Biochemist: The target is a type II toxin-antitoxin system PemK/MazF family toxin from Actinomycetes.

Target sequence: MIGGLHRGSVWVADFEPPIGRRPVVVLTRDAAIPVLTNVTVALITRSAVGSPAEVPLGAAEGLRQDCVANCDNIHTVAVRQLVSRVGELGPERLQRLAGAIRIALDV

Starting binder sequence: SLKEIAEAADAQYKLIKELKAKGASEKDIARLERLATKFTVYAFFYSEEVKEHGEEAVANSEIRQMMMKAGKDFLEFAKEVINQ

Backbone model:
């Protein structure tokens, strides 16, 4: 298991073109990560329009640029495509992440 | 250019792998990895600015400056590791 891989961790993921290499937030629940080959992630984007499916992120998460986790933009990636760890969401941001996912998926 | 930036990022990860294989210390490798991660994250955000506004409009942006500094810091420290 890759060290520091848990729900809410922020990684650089190496997607195939055209998505490419970019930061993501891991959404997969911690209990599933050790038994899965792939994990679910939300893409991180610079644009923030205040959507309830977006979670504000920044320096506290290791990003240094004001950005959002975009829960309307969810992908599956192989664990080996997570090439480096950037940081992680704290408890408050994790709570927001859960809310944003419920809105994005209407659950 | 964005192509040159992507190639630089790939070169950084390749060099880290080579230095690790040659026995560079875990401490030195960890520092190189942190610098390469900074470069890649800043490069991503810079590329988003370029796509939105064009390269000329963002040539003096703070994010570009941070990307360039991370790249320079990586190169300088990698040279120290190589010359040990």
């Amino acid at each position: 298991m890759i060290g520091g891989l848990h729900r809410g961790s922020v990684w650089v993921a190496d997607f195939e073109p055209p998505i490419g290499r970019r930061p993501v937030v891991v959404l997969t629940r911690d209990a599933a990560i050790p038994v899965l080959t792939n994990v679910t992630v939300a893409l991180i984007t610079r644009s923030a329009v205040g959507s309830p499916a977006e979670v504000p992120l920044g320096a506290a998460e290791g990003l240094r640029q004001d950005c959002v986790a975009n829960c309307d933009n969810i992908h599956t990636v192989a664990v080996r495509q997570l090439v480096s760890r950037v940081g992680e969401l704290g408890p408050e941001r994790l709570q927001r992440l859960a809310g944003a996912i419920r809105i994005a998926l209407d659950v | 250019s964005l192509k040159e930036i992507a190639e630089a990022a790939d070169a950084q990860y390749k060099l880290i792998k080579e230095l690790k294989a040659k026995g560079a210390s875990e401490k030195d490798i960890a520092r190189l990895e942190r610098l390469a991660t900074k470069f890649t994250v800043y490069a991503f955000f810079y590329s988003e600015e370029v796509k939105e506004h064009g390269e000329e409009a963002v040539a003096n942006s703070e994010i570009r400056q941070m990307m360039m500094k991370a790249g320079k810091d990586f190169l300088e420290f990698a040279k120290e590791v190589i010359n040990q």

Structural biologist: All the structures and outcomes here are computed predictions, judged at the binding interface, and none is a measurement.

Biochemist: What do the binder replacements Thr40Ile and Phe44Glu together do to predicted binding?

Structural biologist: It becomes weaker, so the starting design remains our baseline, the best so far. Both positions lie in the binder's second helix. Thr40 rests against the target's Val12 and Arg21, and Phe44 against its Arg22 and Pro23. The variant cannot be placed reliably, so its contacts are unknown. Glutamate removes an aromatic surface and isoleucine adds bulk, but I can't separate their effects.

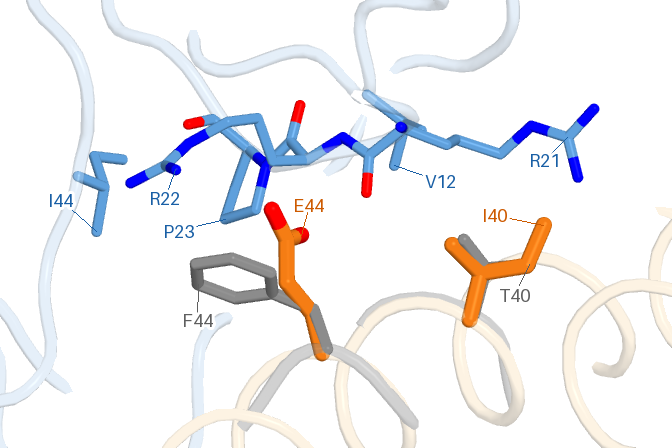
Phe44Glu and Thr40Ile, laid onto the baseline's pose near target Val12, Arg21, Arg22 and Pro23, with old side chains gray, new ones orange and target residues blue. Here and below, any dashes link polar atoms that lie close in one sampled model; the description keeps to bonds found in a majority of the models.

Biochemist: Gain, loss or no change from Asp10Glu?

Structural biologist: A predicted loss. Asp10, in the binder's first helix, forms a salt bridge with target Arg21. Glutamate keeps the charge but is one methylene longer, and the variant has no dependable binding geometry. I infer that reach matters here as well as charge.

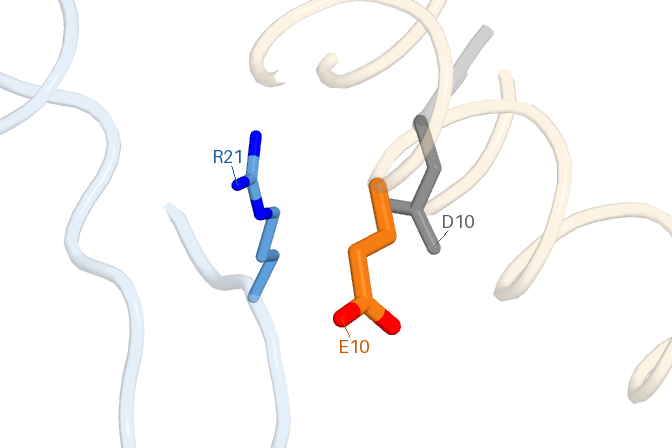
Asp10Glu beside target Arg21.

Biochemist: Does Thr40Arg bring stronger binding than the baseline?

Structural biologist: No, modelled binding weakens, and the binder's placement becomes uncertain. A long, positive side chain replaces the compact threonine lying against target Val12 and Arg21. Crowding and repulsion from Arg21 are both plausible.

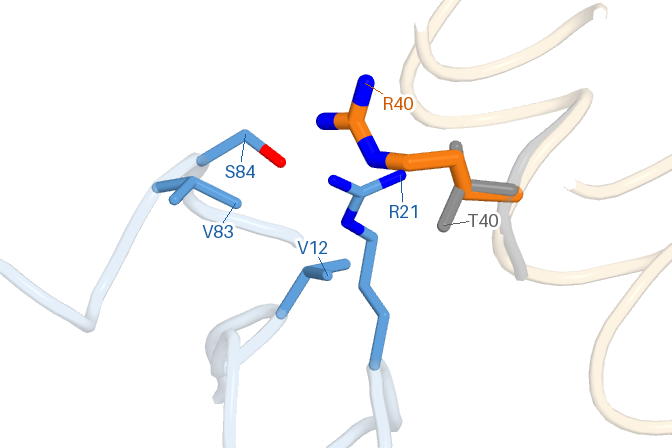
Thr40Arg, laid onto the baseline's pose near target Val12, Arg21, Val83 and Ser84.

Biochemist: What is the consequence of combining Glu49Pro with Ile63Val?

Structural biologist: Binding is expected to weaken. The binder's Glu49, in the second helix, has a salt bridge with target Arg46, while its Ile63, in the third, only grazes target Gln65. Proline removes the charge and tends to disrupt helices, which makes it my suspect. But no trustworthy complex emerges, and the valine could also contribute.

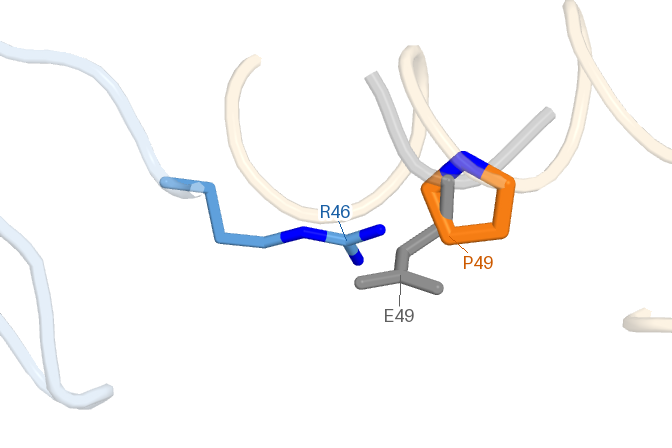
Glu49Pro beside target Arg46.

Biochemist: Is Phe45Asn a gain, a loss or neither?

Structural biologist: A computed loss. Phe45, in the binder's second helix, lies against the target's Arg46, Gln65 and Cys67. With asparagine, the docking is unreliable. A small polar amide probably cannot replace the broad surface with which the ring covers those residues.

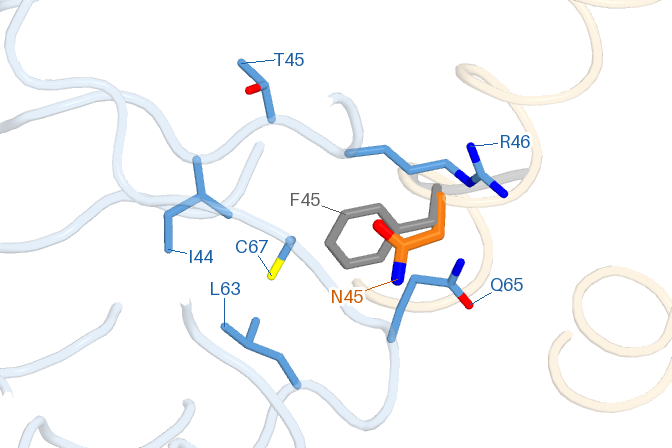
Phe45Asn, laid onto the baseline's pose near target Arg46, Gln65 and Cys67.

Biochemist: Does Tyr42Arg strengthen binding?

Structural biologist: No, the prediction is weaker binding. The binder's Tyr42, also in the second helix, leans on Arg64 in a target loop. The variant's position is too uncertain to read contacts from, but setting one positive charge beside another is a likely liability.

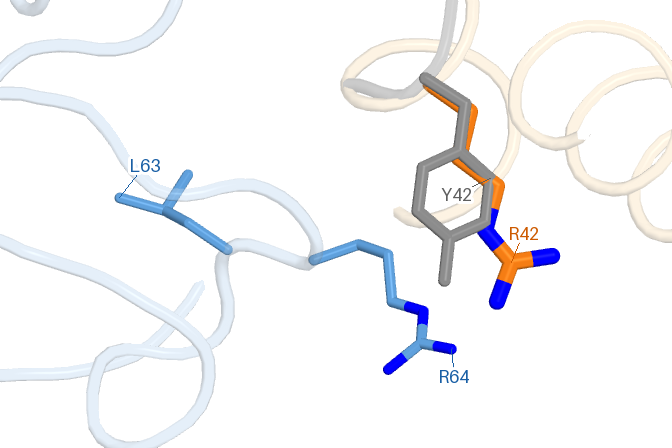
Tyr42Arg near target Leu63 and Arg64.

Biochemist: How does Ile63Asp affect binding?

Structural biologist: Predicted binding becomes much stronger, and this variant is the new baseline. Where isoleucine merely brushed target Gln65, aspartate sits against target Arg64 and forms a salt bridge with it. Other contacts shift too. The binder's Phe45 trades Gln65 for Arg64, and its Tyr42 loses close contact with Arg64. Its Glu48 now lies against target Arg46 and hydrogen-bonds to that residue's backbone. Giving Arg64 an acidic partner probably drives the improvement, though the rearrangement may share in it.

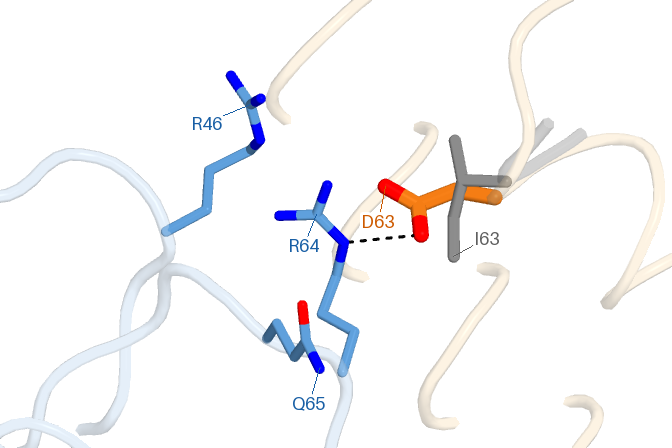
Ile63Asp with target Arg46, Arg64 and Gln65.

Biochemist: Gain, loss or no change with Glu48Leu?

Structural biologist: A modelled gain, so Leu48 joins the baseline. This second-helix position gives up its backbone hydrogen bond and close contact with target Arg46, and leucine only skims the target's Thr45 and Arg46. The binder's Glu49 also loses its snug fit against Arg46. The contacts don't explain the gain. Leucine favors helices and avoids the cost of stripping water from a charge, but either explanation is conjecture.

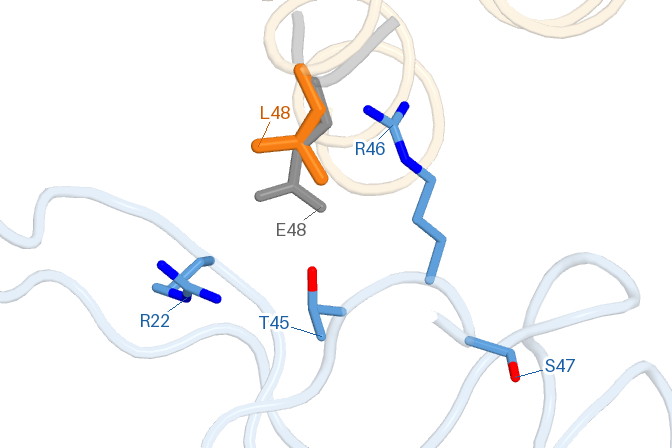
Glu48Leu near target Arg22, Thr45, Arg46 and Ser47.

Biochemist: On this baseline, does Asp10Glu give stronger binding?

Structural biologist: No, computed binding weakens, and we keep aspartate. This time the contacts are readable: the salt bridge to target Arg21 disappears, leaving glutamate in only marginal contact. The binder's Tyr13 settles against Arg21, apparently without making up the difference. Both tests suggest that the shorter acid fits better.

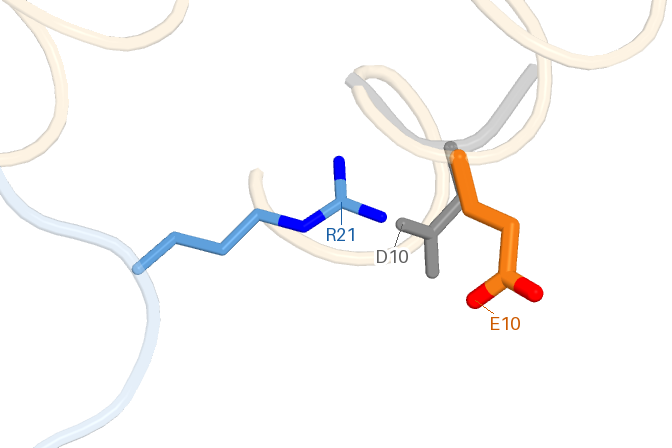
Asp10Glu next to target Arg21.

Biochemist: What follows from Tyr42Glu?

Structural biologist: Stronger predicted binding, and it is carried forward. The tyrosine has only a light touch on target Arg64 in the baseline. Glutamate lies along Arg64, forms a salt bridge with it and hydrogen-bonds to target Gln65. The binder's Glu62 also gains close contact and a salt bridge with Arg64, and its Phe45 returns from Arg64 to Gln65. In exchange, binder Asp63 fits less closely against Arg64, though their salt bridge survives, and binder Val41 leaves target Val86. This loop seems to favor a cluster of acids, consistent with the weaker result for arginine at position 42.

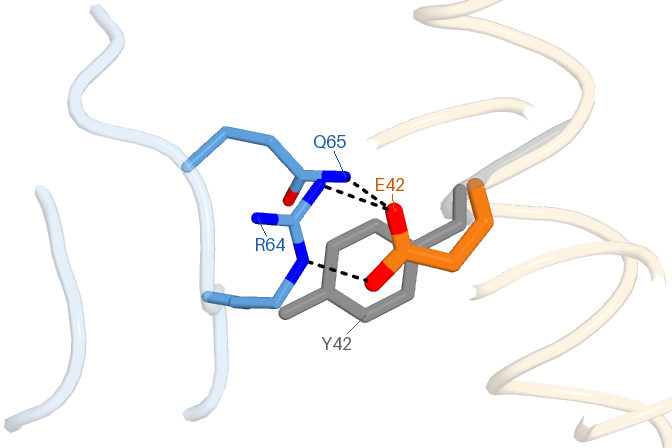
Tyr42Glu with target Arg64 and Gln65.

Biochemist: Does Glu49Ala count as a gain, a loss or no change?

Structural biologist: A loss in the prediction, so Glu49 stays. By now it makes only glancing contact with target Arg46, and alanine has no consistent target contact. That small difference hardly explains the result. A nearby negative charge may still attract Arg46 without a direct salt bridge.

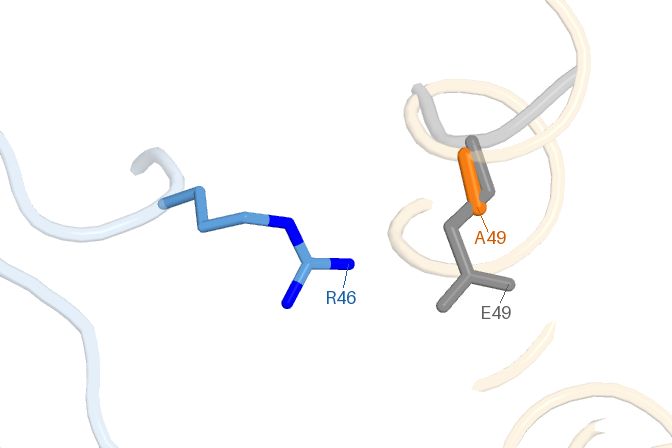
Glu49Ala near target Arg46.

Biochemist: Does Glu42Leu improve on the baseline?

Structural biologist: No, binding is predicted to be much weaker. Leucine loses the salt bridge to target Arg64 and the hydrogen bond to target Gln65, and scarcely contacts Arg64. Since glutamate also outperforms tyrosine here, I infer that the carboxylate matters more than hydrophobic bulk.

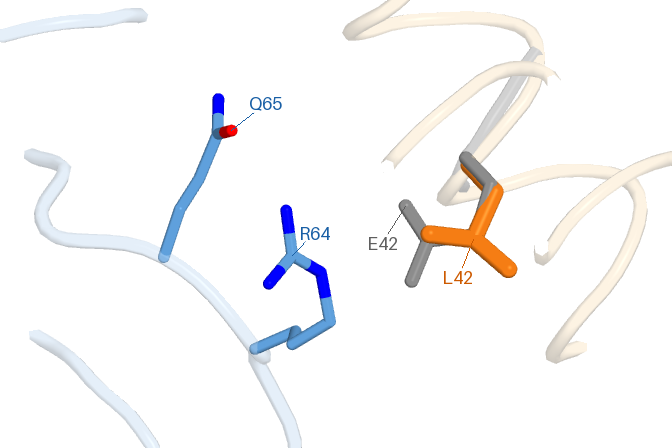
Glu42Leu with target Arg64 and Gln65.

Biochemist: What does Thr37Tyr do to binding?

Structural biologist: Modelled binding falls sharply. Thr37, in the binder's second helix, hydrogen-bonds to Ser84 and nestles against Val86, both in a target strand. With tyrosine, there is no credible placement. It also has a hydroxyl, but at the far end of a large ring, so it probably cannot make the same bond or fit the same space.

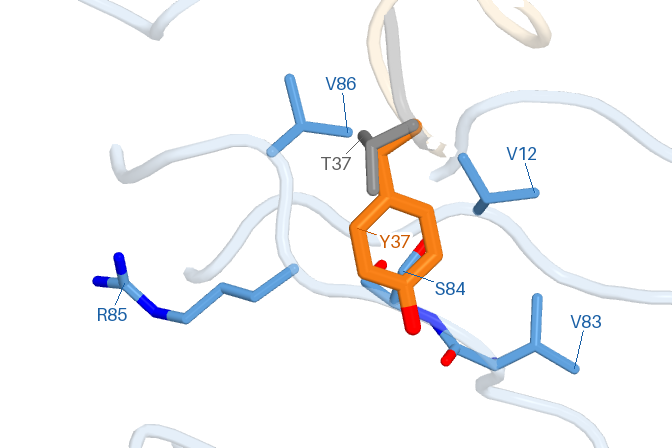
Thr37Tyr, laid onto the baseline's pose near target Val83, Ser84, Arg85 and Val86.

Biochemist: Gain, loss or no change from Ala9Asp together with Glu62Arg?

Structural biologist: A predicted loss, and neither is kept. In the binder's first helix, Asp9 turns alanine's faint contact with target Arg21 into a salt bridge, and Tyr13 also moves against Arg21. In the third helix, Arg62 gives up glutamate's close contact and salt bridge with target Arg64 and puts a positive charge near it. Repulsion may outweigh the new bridge, but neither replacement is tested alone.

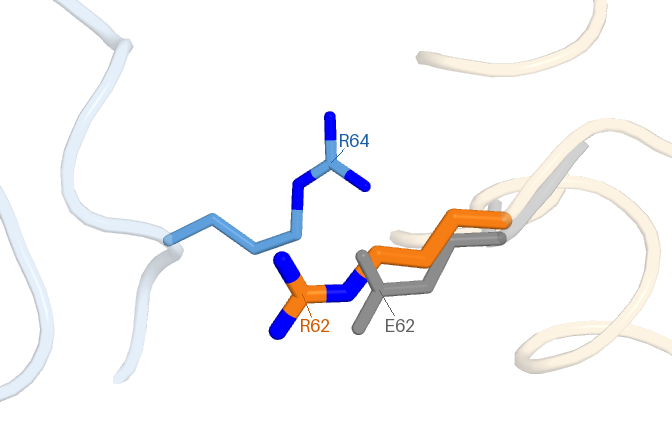
Glu62Arg near target Arg64.

Biochemist: Does Glu62Gln make binding stronger?

Structural biologist: No, computed binding about matches the baseline, which keeps Glu62. Glutamine still lies against target Arg64, with a hydrogen bond in place of the salt bridge. A neutral polar partner seems sufficient here, perhaps because the binder's Glu42 and Asp63 already supply negative charge.

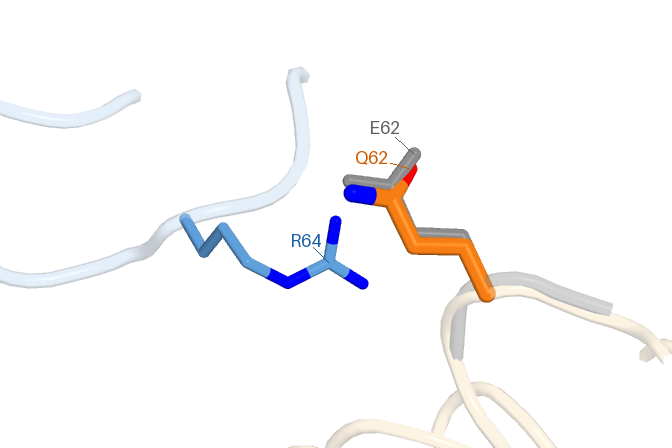
Glu62Gln beside target Arg64.

Biochemist: What effect does Asp63Glu have?

Structural biologist: Expected binding weakens, so aspartate stays. Glutamate retains the salt bridge with target Arg64 and adds another with target Arg46, but the binder's Phe45 loses its contact with target Gln65. The longer side chain may disturb the fit around that ring. An extra salt bridge does not guarantee a better interface.

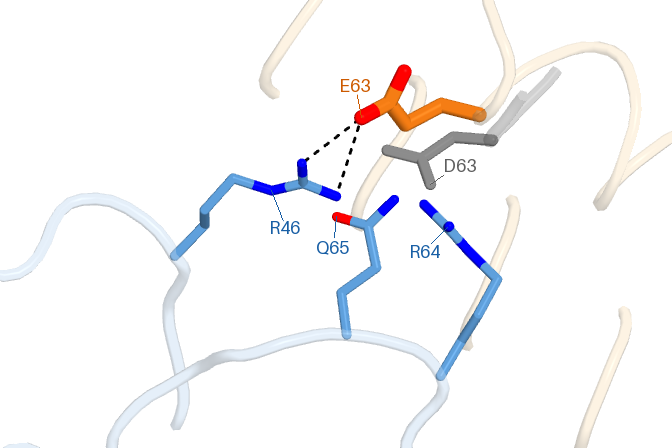
Asp63Glu with target Arg46, Arg64 and Gln65.

Biochemist: Is Ile16Val with Met66Glu a gain, a loss or no change?

Structural biologist: A predicted gain, and both enter the baseline. Position 16, in the binder's first helix, has no persistent target contact with either side chain. Position 66, in the third, rests against target Arg64 as either methionine or glutamate. Elsewhere, the binder's Tyr13 gains close contact with target Ser84. More negative charge near Arg64 could help, but Glu66 shows no salt bridge, and I can't credit either replacement alone.

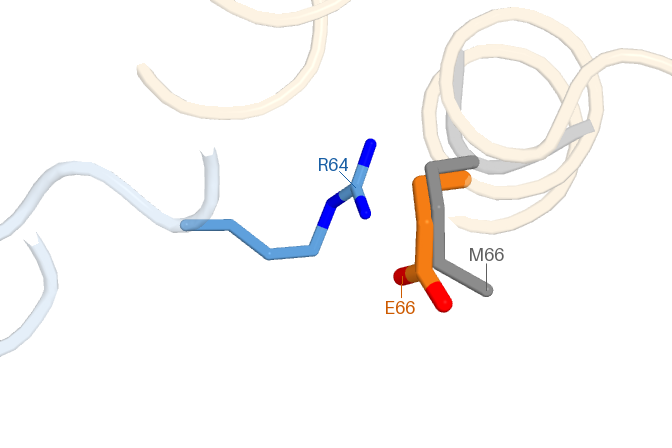
Met66Glu beside target Arg64.

Biochemist: Which design is best overall?

Structural biologist: That one, carrying Ile16Val, Tyr42Glu, Glu48Leu, Ile63Asp and Met66Glu. It is predicted to bind far better than the starting design, with a confidently modelled interface.

Final binder sequence: SLKEIAEAADAQYKLVKELKAKGASEKDIARLERLATKFTVEAFFYSLEVKEHGEEAVANSEDRQEMMKAGKDFLEFAKEVINQ

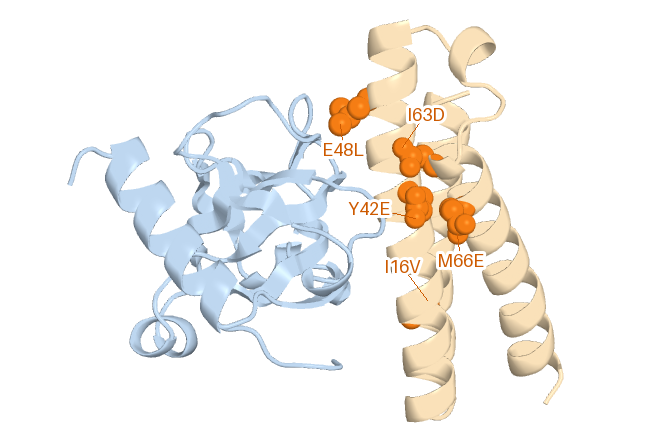
The whole final complex, with the target pale blue, the binder pale orange and side chains that differ from the start shown as orange spheres.

Biochemist: So what does this target want from a binder?

Structural biologist: The predictions favor acidic partners around the target's Arg64 and Gln65. In the final binder, Glu42 and Asp63 each form a salt bridge with Arg64 and a hydrogen bond with Gln65. Glu62 and Glu66 also lie against Arg64, and glutamine serves about as well at 62. Length matters: aspartate is preferred to glutamate at 63, and likewise at 10, opposite target Arg21.

They also favor keeping the binder's aromatic contacts: Phe45 against the target's Arg46, Gln65 and Cys67, and Phe44 against its Arg22 and Pro23, although Phe44 is only changed as part of a pair. Binder Tyr13 covers target Arg21, Val83 and Ser84, hydrogen-bonding to the serine, but is never varied. Compact threonines suit binder position 37, against target Ser84 and Val86, and position 40, against target Val12 and Arg21. Near target Arg46, leucine is preferred to glutamate at 48, Glu49 is worth keeping, and the binder's untested Glu52 supplies a salt bridge.

The predictions argue against positive side chains facing the target's arginines, leucine at 42, a small polar residue at 45 and bulky residues at 37 or 40. With less certainty, they also argue against proline within the second helix.